# Nanobody swaps against bacterial UDP-N-acetylglucosamine kinase

The target is bacterial UDP-N-acetylglucosamine kinase: MSDPVLHLLAGPNGAGKSTFNARVLSPVTHLPFVNADEIAHARWPGTESVHAYDASKVAAGLRAEFLSARSSFVTETVFSHESKVELVQSAVSAGYLVTLHVIAIPVETAVARVRNRVDQGGHSVPEAKIRERYDRLWPLLRSAIEMVDRAQVYDNSSARRPFRTIARFDRGHLLGQADWPTWLPSALCS

The starting nanobody, numbered sequentially along its chain: EVQLVESGGGVVQPGRSLRLSCAASGFTLADYYMHWVRQAPGKGLEWIGNINVYIKINYNPSLKSLVTISRDDSTNTLYLQMNSLRAEDTAIYYCARYPGYGGEDLGKFSSWGKGTLVTVSS

Backbone model:
């Protein structure tokens, strides 16, 4: 019986976490994807923002069921709340092989991409909330890198070079050289 | 208390259609991945398909043309429509709650019903 696997996609609003799963991860893993925004869209089309909390609770309950069953899955989060560090701790304690995928973009890119997403029928997130989450997520991700089996950081700021690998970690230790963009907060880079 | 109760089985002639029901209590079906599985006499478990939290339905490719899964959230009931039934479709049919896709993980279902027997014979 092989160890269960968790792929955790993290990064600011607009980073491209769902696109990364669809284009990069899903074709090789074939794992279920737990995504609160997609739950909201499926269950409450047209009223997603009113039901964001309901969808978040469904996603949390489903993640708990995966962990209890030791079933492999993929999930995503901005990773701006301490409860997400607790999620990582729970998965590690349950014997999961945890891979953290950090998708980084500049804060102004995050704001701009969310604005475009609303124009194309996506979910709205207030700009102030985007910036608040952006400031909080990087130290929490640095802590998570220390806890997981593997972590990889991607730069998704350019359409020409999407999801460019900028750092790789093995159990918290940087492998080789990192190519840190100048805009990436120092909380992640140290 | 989580409960799953299958019904709608019985004896049917080849070529006919049958709809099975799975009534759930103790949880909301829409919040979980729900599966249909069957076991023919003397055979192992065979995954039929699921409906996930995105209301997307996935089928065993070998059965896709013969079955339809649906869900009624107002009655908390899962359905399996089977068409053009053959003798080889004789089996006990189970609904199950499992976080993920079926296939190789059939032994990991977190909750099972007791099953409903479908017999296809002349």
């Amino acid at each position: 019986m092989s160890d269960p696997v968790l792929h955790l996609l993290a990064g600011p609003n607009g980073a491209g976490k769902s696109t990364f799963n669809a284009r990069v991860l899903s074709p090789v893993t074939h794992l279920p994807f737990v995504n609160a925004d997609e739950i909201a869209h499926a269950r409450w089309p047209g009223t997603e923002s009113v039901h964001a909390y309901d969808a978040s609770k469904v996603a949390a309950g489903l993640r708990a069921e995966f962990l209890s069953a030791r079933s492999s899955f993929v999930t995503e989060t901005v990773f701006s709340h301490e409860s997400k560090v607790e999620l990582v701790q729970s998965a590690v304690s349950a014997g999961y092989l945890v891979t953290l995928h950090v998708i980084a973009i500049p804060v102004e890119t995050a704001v701009a991409r969310v604005r475009n997403r609303v124009d194309q029928g996506g979910h709205s997130v207030p700009e102030a909330k985007i910036r608040e989450r952006y400031d909080r997520l990087w130290p929490l991700l640095r802590s998570a890198i220390e806890m997981v089996d593997r972590a990889q950081v991607y730069d998704n700021s350019s359409a020409r070079r999407p999801f460019r690998t900028i750092a790789r970690f093995d159990r918290g230790h940087l492998l080789g050289q990192a190519d840190w963009p100048t805009w990436l907060p120092s909380a992640l880079c140290s | 208390e989580v409960q799953l109760v299958e019904s709608g089985g019985g004896v049917v002639q080849p070529g006919r259609s049958l709809r099975l029901s799975c009534a759930a209590s103790g949880f909301t079906l829409a919040d979980y991945y729900m599966h249909w599985v069957r076991q023919a006499p003397g055979k192992g478990l065979e995954w039929i398909g699921n409906i996930n939290v995105y209301i997307k339905i996935n089928y065993n490719p070998s059965l896709k043309s013969l079955v339809t899964i649906s869900r009624d959230d107002s009655t908390n009931t899962l359905y399996l429509q089977m068409n053009s039934l053959r003798a080889e479709d004789t089996a006990i049919y189970y609904c199950a709650r499992y976080p993920g896709y079926g296939g190789e993980d059939l032994g990991k279902f977190s909750s099972w019903g007791k099953g409903t027997l479908v017999t296809v014979s002349s």

Every structure and binding outcome here is a computed prediction, not a measurement.

## CDR3 and the edge of CDR1

Step 1. Should I expect the binder swap Tyr98Gln to leave binding intact, or change it?

Prediction: Change it, much for the worse. Tyr98 in CDR3 hydrogen-bonds to target Ser71, and with glutamine no reliable binding mode emerges. The starting design remains the parent sequence, which only an improvement replaces.

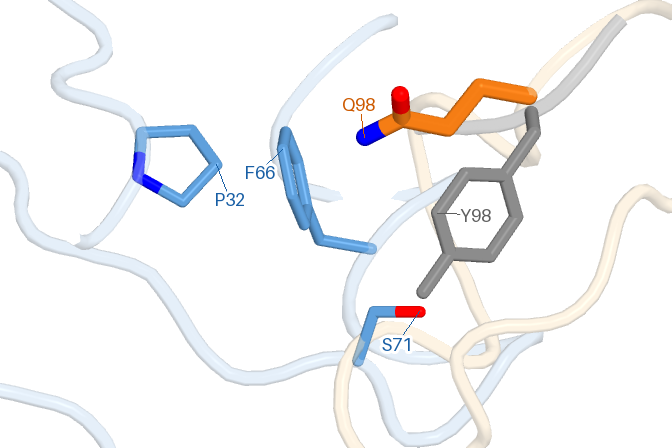
Tyr98Gln overlaid on the parent's pose near target Pro32, Phe66 and Ser71, with the old side chain gray, the new orange and target residues blue. In every panel, a dashed line is a polar contact in that particular model; the text follows the consensus of the predictions, so the two can differ.

Step 2. Does Ala30Gln/Pro99Glu enhance binding?

Prediction: No, it greatly reduces binding. Binder Ala30's backbone hydrogen-bonds to target Arg43, while binder Pro99 rests against target Glu65, Phe66 and Ala69. The variant cannot be placed confidently. Glutamate might repel Glu65, but the swaps are not separated.

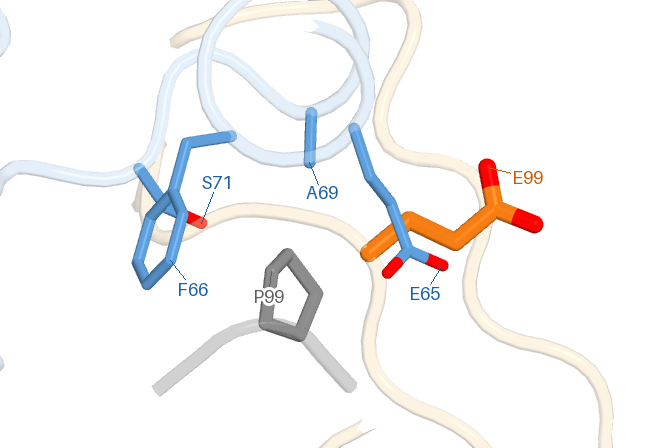
Pro99Glu overlaid on the parent's pose beside target Glu65, Phe66, Ala69 and Ser71.

Step 3. What does Gly100Ser do to binding?

Prediction: It weakens binding sharply. Binder Gly100 only grazes target Pro32 and Phe66, yet serine leaves the docking uncertain. Perhaps the loop needs glycine's small size or backbone freedom.

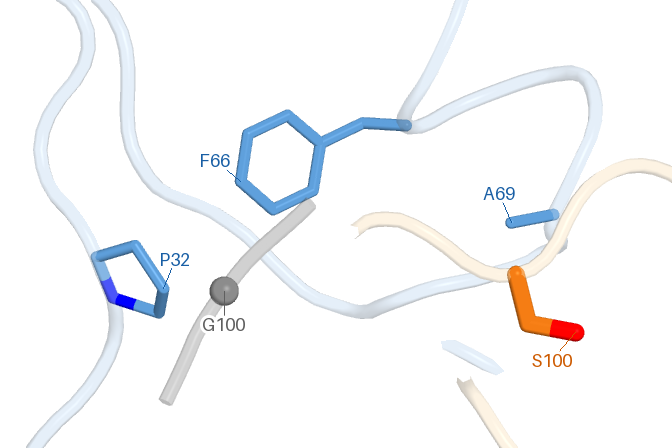
Gly100Ser overlaid on the parent's pose near target Pro32, Phe66 and Ala69.

## The loops facing the target's helices

Step 4. Should I expect Val53Pro to change binding?

Prediction: Yes, for the better. In CDR2, valine touches target Ile39 and Leu62, and proline keeps only Leu62. However, binder Tyr33 gains contact with target Phe66, and binder Pro99 gains a backbone hydrogen bond to target Ser71. A stiffer loop may seat the nanobody better. The swap is kept.

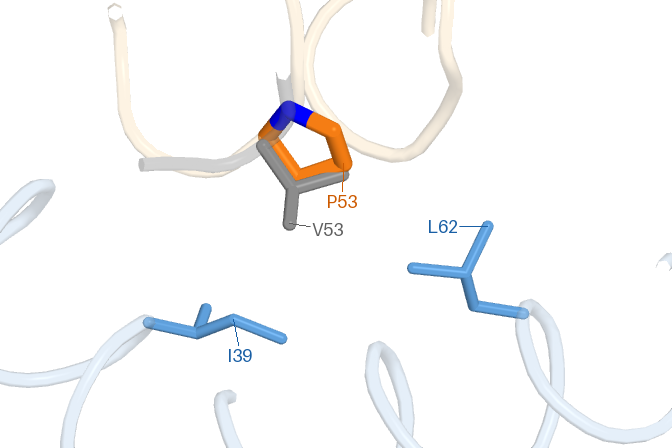
Val53Pro beside target Ile39 and Leu62.

Step 5. Does Gly103Ala/Ser110Thr, in CDR3, enhance binding?

Prediction: Yes, it enhances binding. Position 103 has no lasting target contact before or after, and threonine loses serine's hydrogen bond to target Glu65, so the contacts do not explain the gain. Both swaps join the parent sequence.

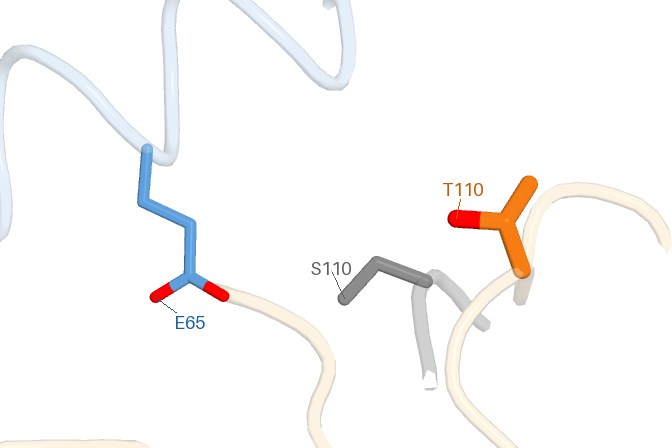
Ser110Thr with target Glu65.

Step 6. What does Ala30Gln/Ile55Leu do to binding?

Prediction: Nothing notable; binding holds steady. Glutamine hydrogen-bonds to and lies against target Arg43, in place of alanine's backbone bond. Leucine, like isoleucine, touches target Ala42. Binder Tyr101 also gains a hydrogen bond to target Leu31's backbone, without net benefit. Neither swap is kept.

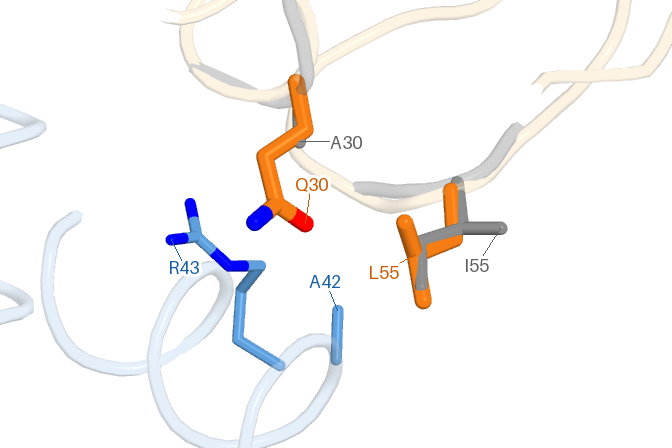
Ile55Leu and Ala30Gln beside target Ala42 and Arg43.

## CDR2 and CDR3 beside the target's loops

Step 7. Should I expect Tyr54Ser/Pro99Tyr to leave binding intact, or change it?

Prediction: Change it, greatly for the worse. Binder Tyr54 hydrogen-bonds to the target backbone at Phe33 and Asn35 and leans on target Glu38 and Ile39. Serine is much shorter, while tyrosine may crowd proline's place on target Glu65, Phe66 and Ala69. No dependable complex forms in the model, and either swap could be responsible.

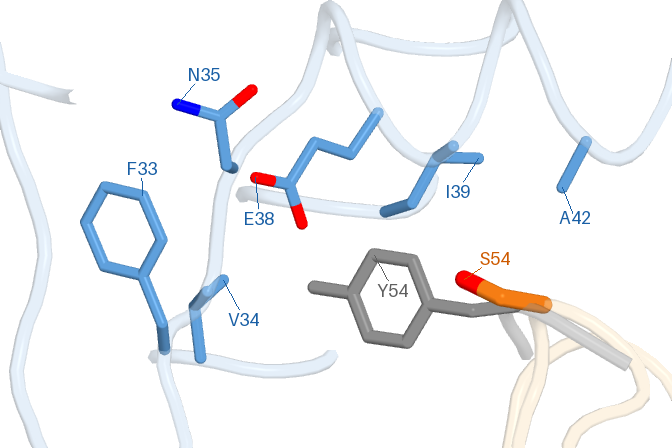
Tyr54Ser overlaid on the parent's pose near target Phe33, Asn35, Glu38 and Ile39.

Step 8. Does Gly100Ala enhance binding?

Prediction: No, it reduces binding severely. Glycine brushes target Pro32 and Phe66, and alanine only Phe66. So small a contact change suggests, as with serine, that a side chain here disturbs the loop's shape.

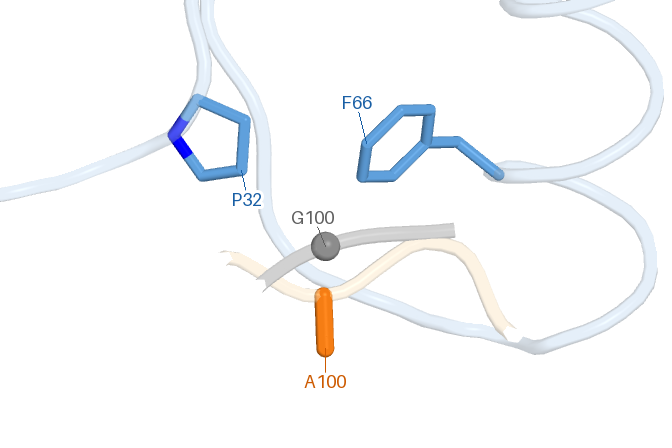
Gly100Ala near target Pro32 and Phe66.

## Across CDR1 and CDR3

Step 9. What does Asp31Asn/Tyr98Arg do to binding?

Prediction: It weakens binding greatly. Asparagine still touches target Val58, but the salt bridge to target Arg43 becomes a hydrogen bond. Arginine loses tyrosine's light contact with target Ala69 and Ser71. Binder Ile55 also leaves target Ala42, and binder Pro99 loses its bond to Ser71. Neither swap can be blamed alone.

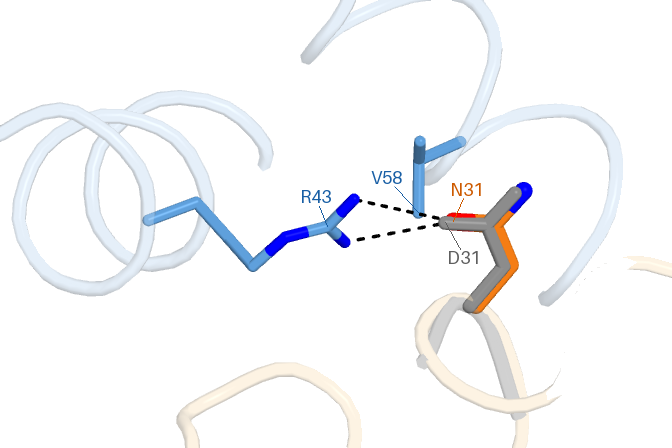
Asp31Asn beside target Arg43 and Val58.

Step 10. Should I expect Tyr32Arg to change binding?

Prediction: Yes, for the better. This CDR1 tyrosine rests against target Glu65. Arginine forms a salt bridge with that glutamate and hydrogen-bonds to target Gly61's backbone. Its reach and positive charge probably suit this acidic spot. Arg32 enters the parent sequence.

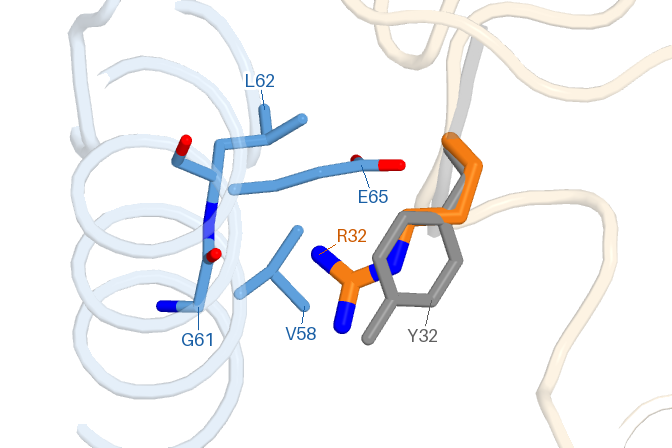
Tyr32Arg with target Val58, Gly61, Leu62 and Glu65.

Step 11. Does Tyr101Arg enhance binding?

Prediction: No, binding is essentially unaltered. Tyrosine skims target His30 and Pro32, whereas arginine settles against both and hydrogen-bonds to the His30 backbone. The cost of stripping water from arginine may offset these contacts. The swap is dropped.

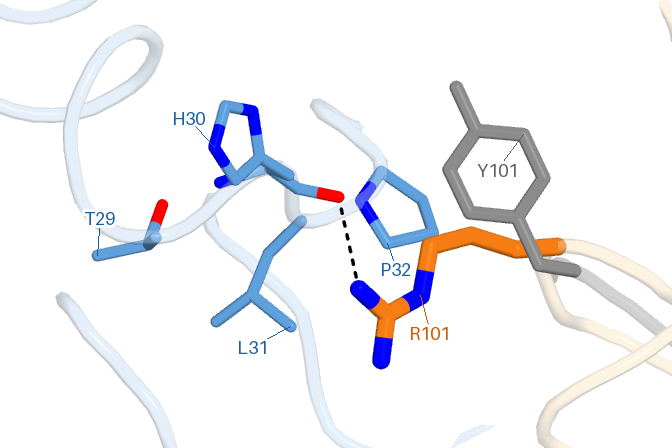
Tyr101Arg near target Thr29, His30, Leu31 and Pro32.

Step 12. What does Tyr33Asp do to binding?

Prediction: It weakens binding drastically. Tyr33 in CDR1 covers target Leu62 and Phe66, and the aspartate variant finds no convincing placement. A short, charged side chain probably suits this hydrophobic patch poorly.

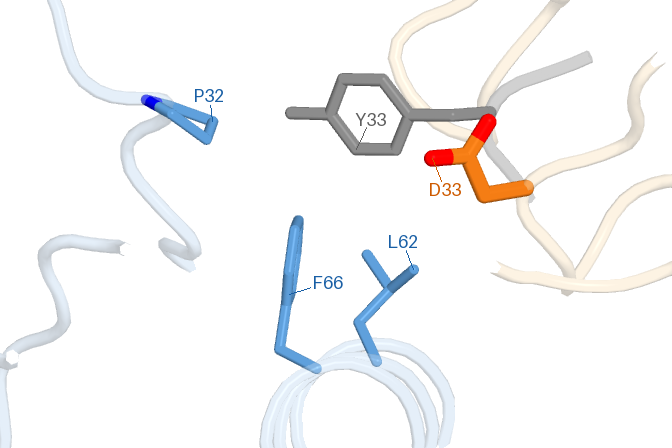
Tyr33Asp with target Pro32, Leu62 and Phe66.

Step 13. Should I expect Asp31Tyr to leave binding intact, or change it?

Prediction: Change it, for the worse. Tyrosine contacts target Arg43 and Val58 but gives up the salt bridge. Binder Asp73 pairs with Arg43 instead, while binder Ala30 loses its bond to that arginine and binder Pro53 leaves target Leu62. The negative charge seems better placed at 31.

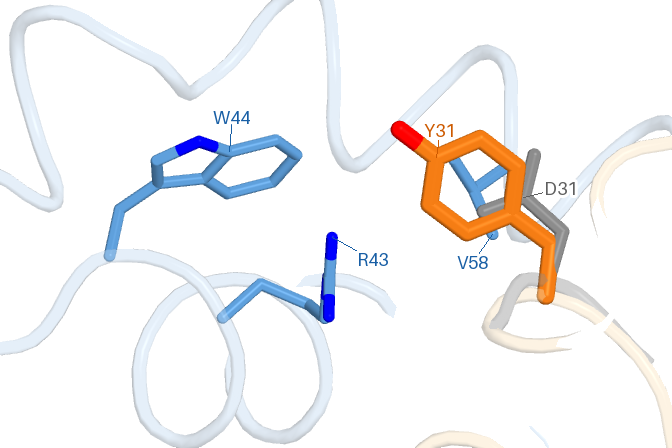
Asp31Tyr beside target Arg43, Trp44 and Val58.

## CDR2 near target Glu38 and Ile39

Step 14. Does Tyr54Val enhance binding?

Prediction: No, binding stays about the same. Valine loses the hydrogen bonds to target Phe33 and Asn35, keeps contact with target Glu38 and Ile39, and adds target Ala42. Nonpolar packing apparently suffices here. The parent sequence retains tyrosine.

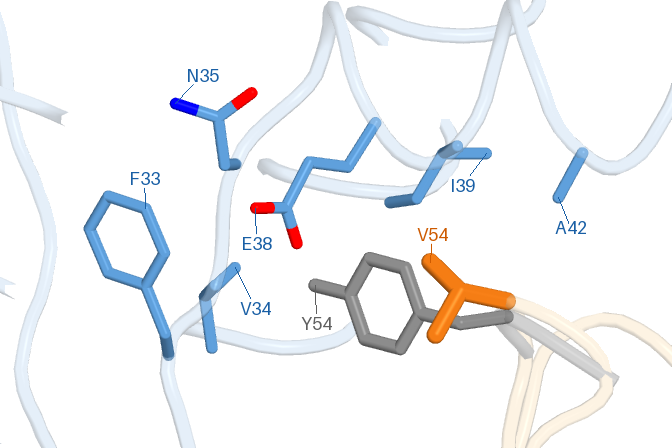
Tyr54Val near target Phe33, Asn35, Glu38, Ile39 and Ala42.

Step 15. What does Tyr54Glu/Gly100Trp do to binding?

Prediction: It weakens binding sharply, leaving no trustworthy docking. Glutamate replaces a ring lying on target Glu38 and may repel it, while tryptophan adds bulk near target Pro32 and Phe66. Earlier swaps at 100 suggest tryptophan could suffice for the loss, but it is not tested alone.

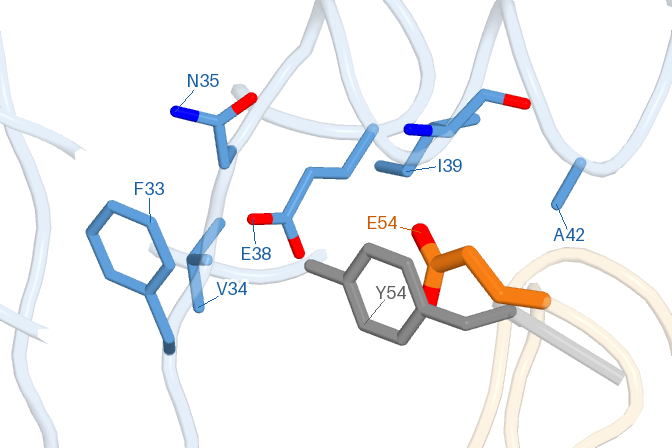
Tyr54Glu overlaid on the parent's pose near target Phe33, Asn35, Glu38 and Ile39.

## Along target Leu62 to Ser71

Step 16. Should I expect Tyr98Leu to change binding?

Prediction: Yes, for the worse. Leucine loses tyrosine's glancing contact with target Ala69 and Ser71. Binder Arg97 gains packing against target Glu65, but binder Arg32 and Pro99 lose their hydrogen bonds to target Gly61 and Ser71, respectively. Tyrosine may brace the surrounding loops in a way leucine, glutamine and arginine cannot.

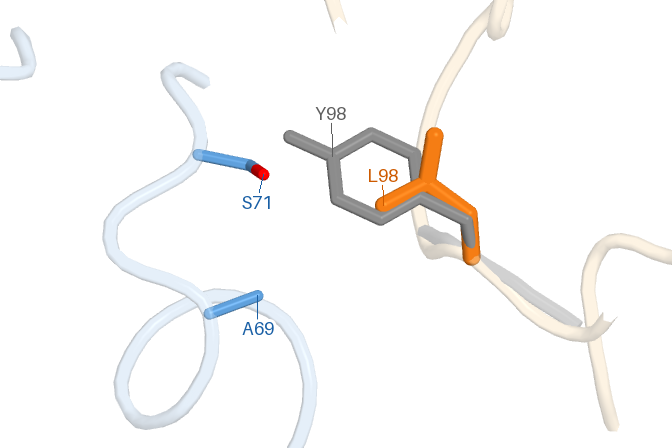
Tyr98Leu near target Ala69 and Ser71.

Step 17. Does Tyr33Ile enhance binding?

Prediction: No, it reduces binding. Isoleucine keeps contact with target Phe66 but loses target Leu62. The drop is smaller than with aspartate, suggesting that both hydrophobicity and the ring's breadth matter.

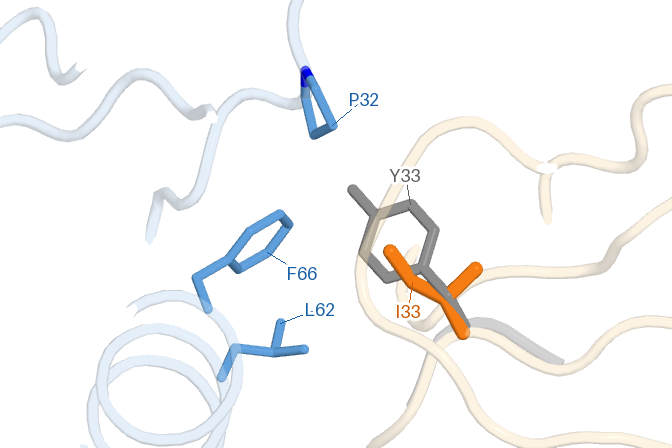
Tyr33Ile with target Pro32, Leu62 and Phe66.

Step 18. What does Leu29Val/Lys108Gly do to binding?

Prediction: It weakens binding. Neither residue at CDR1 position 29 holds a target contact, and glycine in CDR3 loses only lysine's faint touch on target Arg70. The contacts leave this loss unexplained.

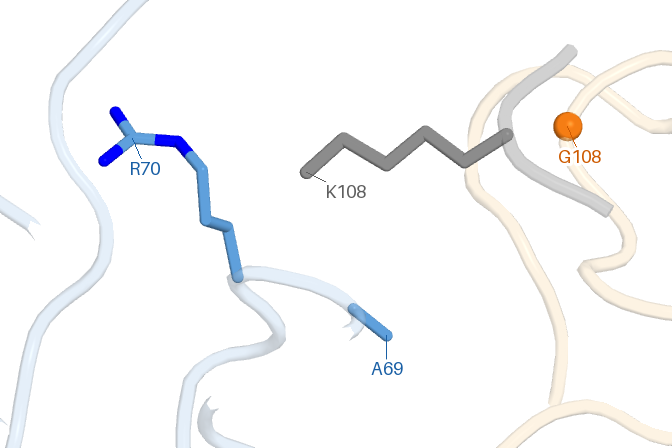
Lys108Gly near target Ala69 and Arg70.

## The whole interface

The best design comes from step 10, carries Tyr32Arg/Val53Pro/Gly103Ala/Ser110Thr, and is predicted to bind far better than the start, with a confidently modelled interface.

Its sequence is: EVQLVESGGGVVQPGRSLRLSCAASGFTLADRYMHWVRQAPGKGLEWIGNINPYIKINYNPSLKSLVTISRDDSTNTLYLQMNSLRAEDTAIYYCARYPGYGAEDLGKFTSWGKGTLVTVSS

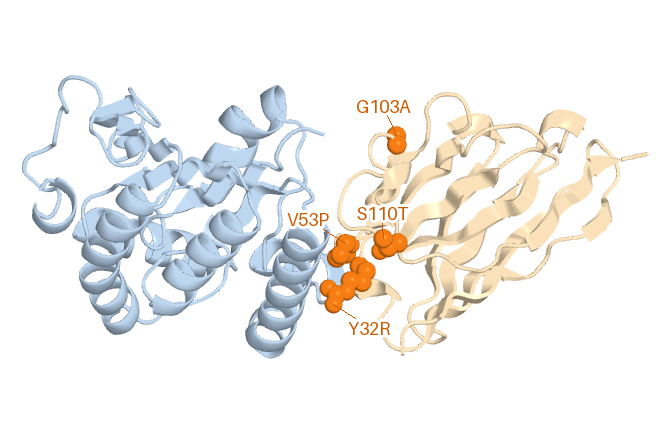
The final complex, with the target pale blue, the binder pale orange and side chains that differ from the start as orange spheres.

The predictions favor complementary charges around a hydrophobic center. Binder Asp31 pairs with target Arg43, and binder Arg32 and Arg97 pair with target Glu65. The binder's aromatic Tyr33, with Pro53 and Pro99, covers target Leu62, Phe66 and Ala69. Binder positions 54 and 55 appear to need packing surface, accepting tyrosine or valine at 54 and isoleucine or leucine at 55.

They also favor keeping binder Tyr98 and Gly100, although both scarcely meet the target. Avoid adding a side chain at 100, shrinking or charging 33, or removing the acid at 31. Treat Pro99 cautiously, though it is only replaced alongside other swaps, and do not assume that extra contacts, as at 30 or 101, bring stronger predicted binding.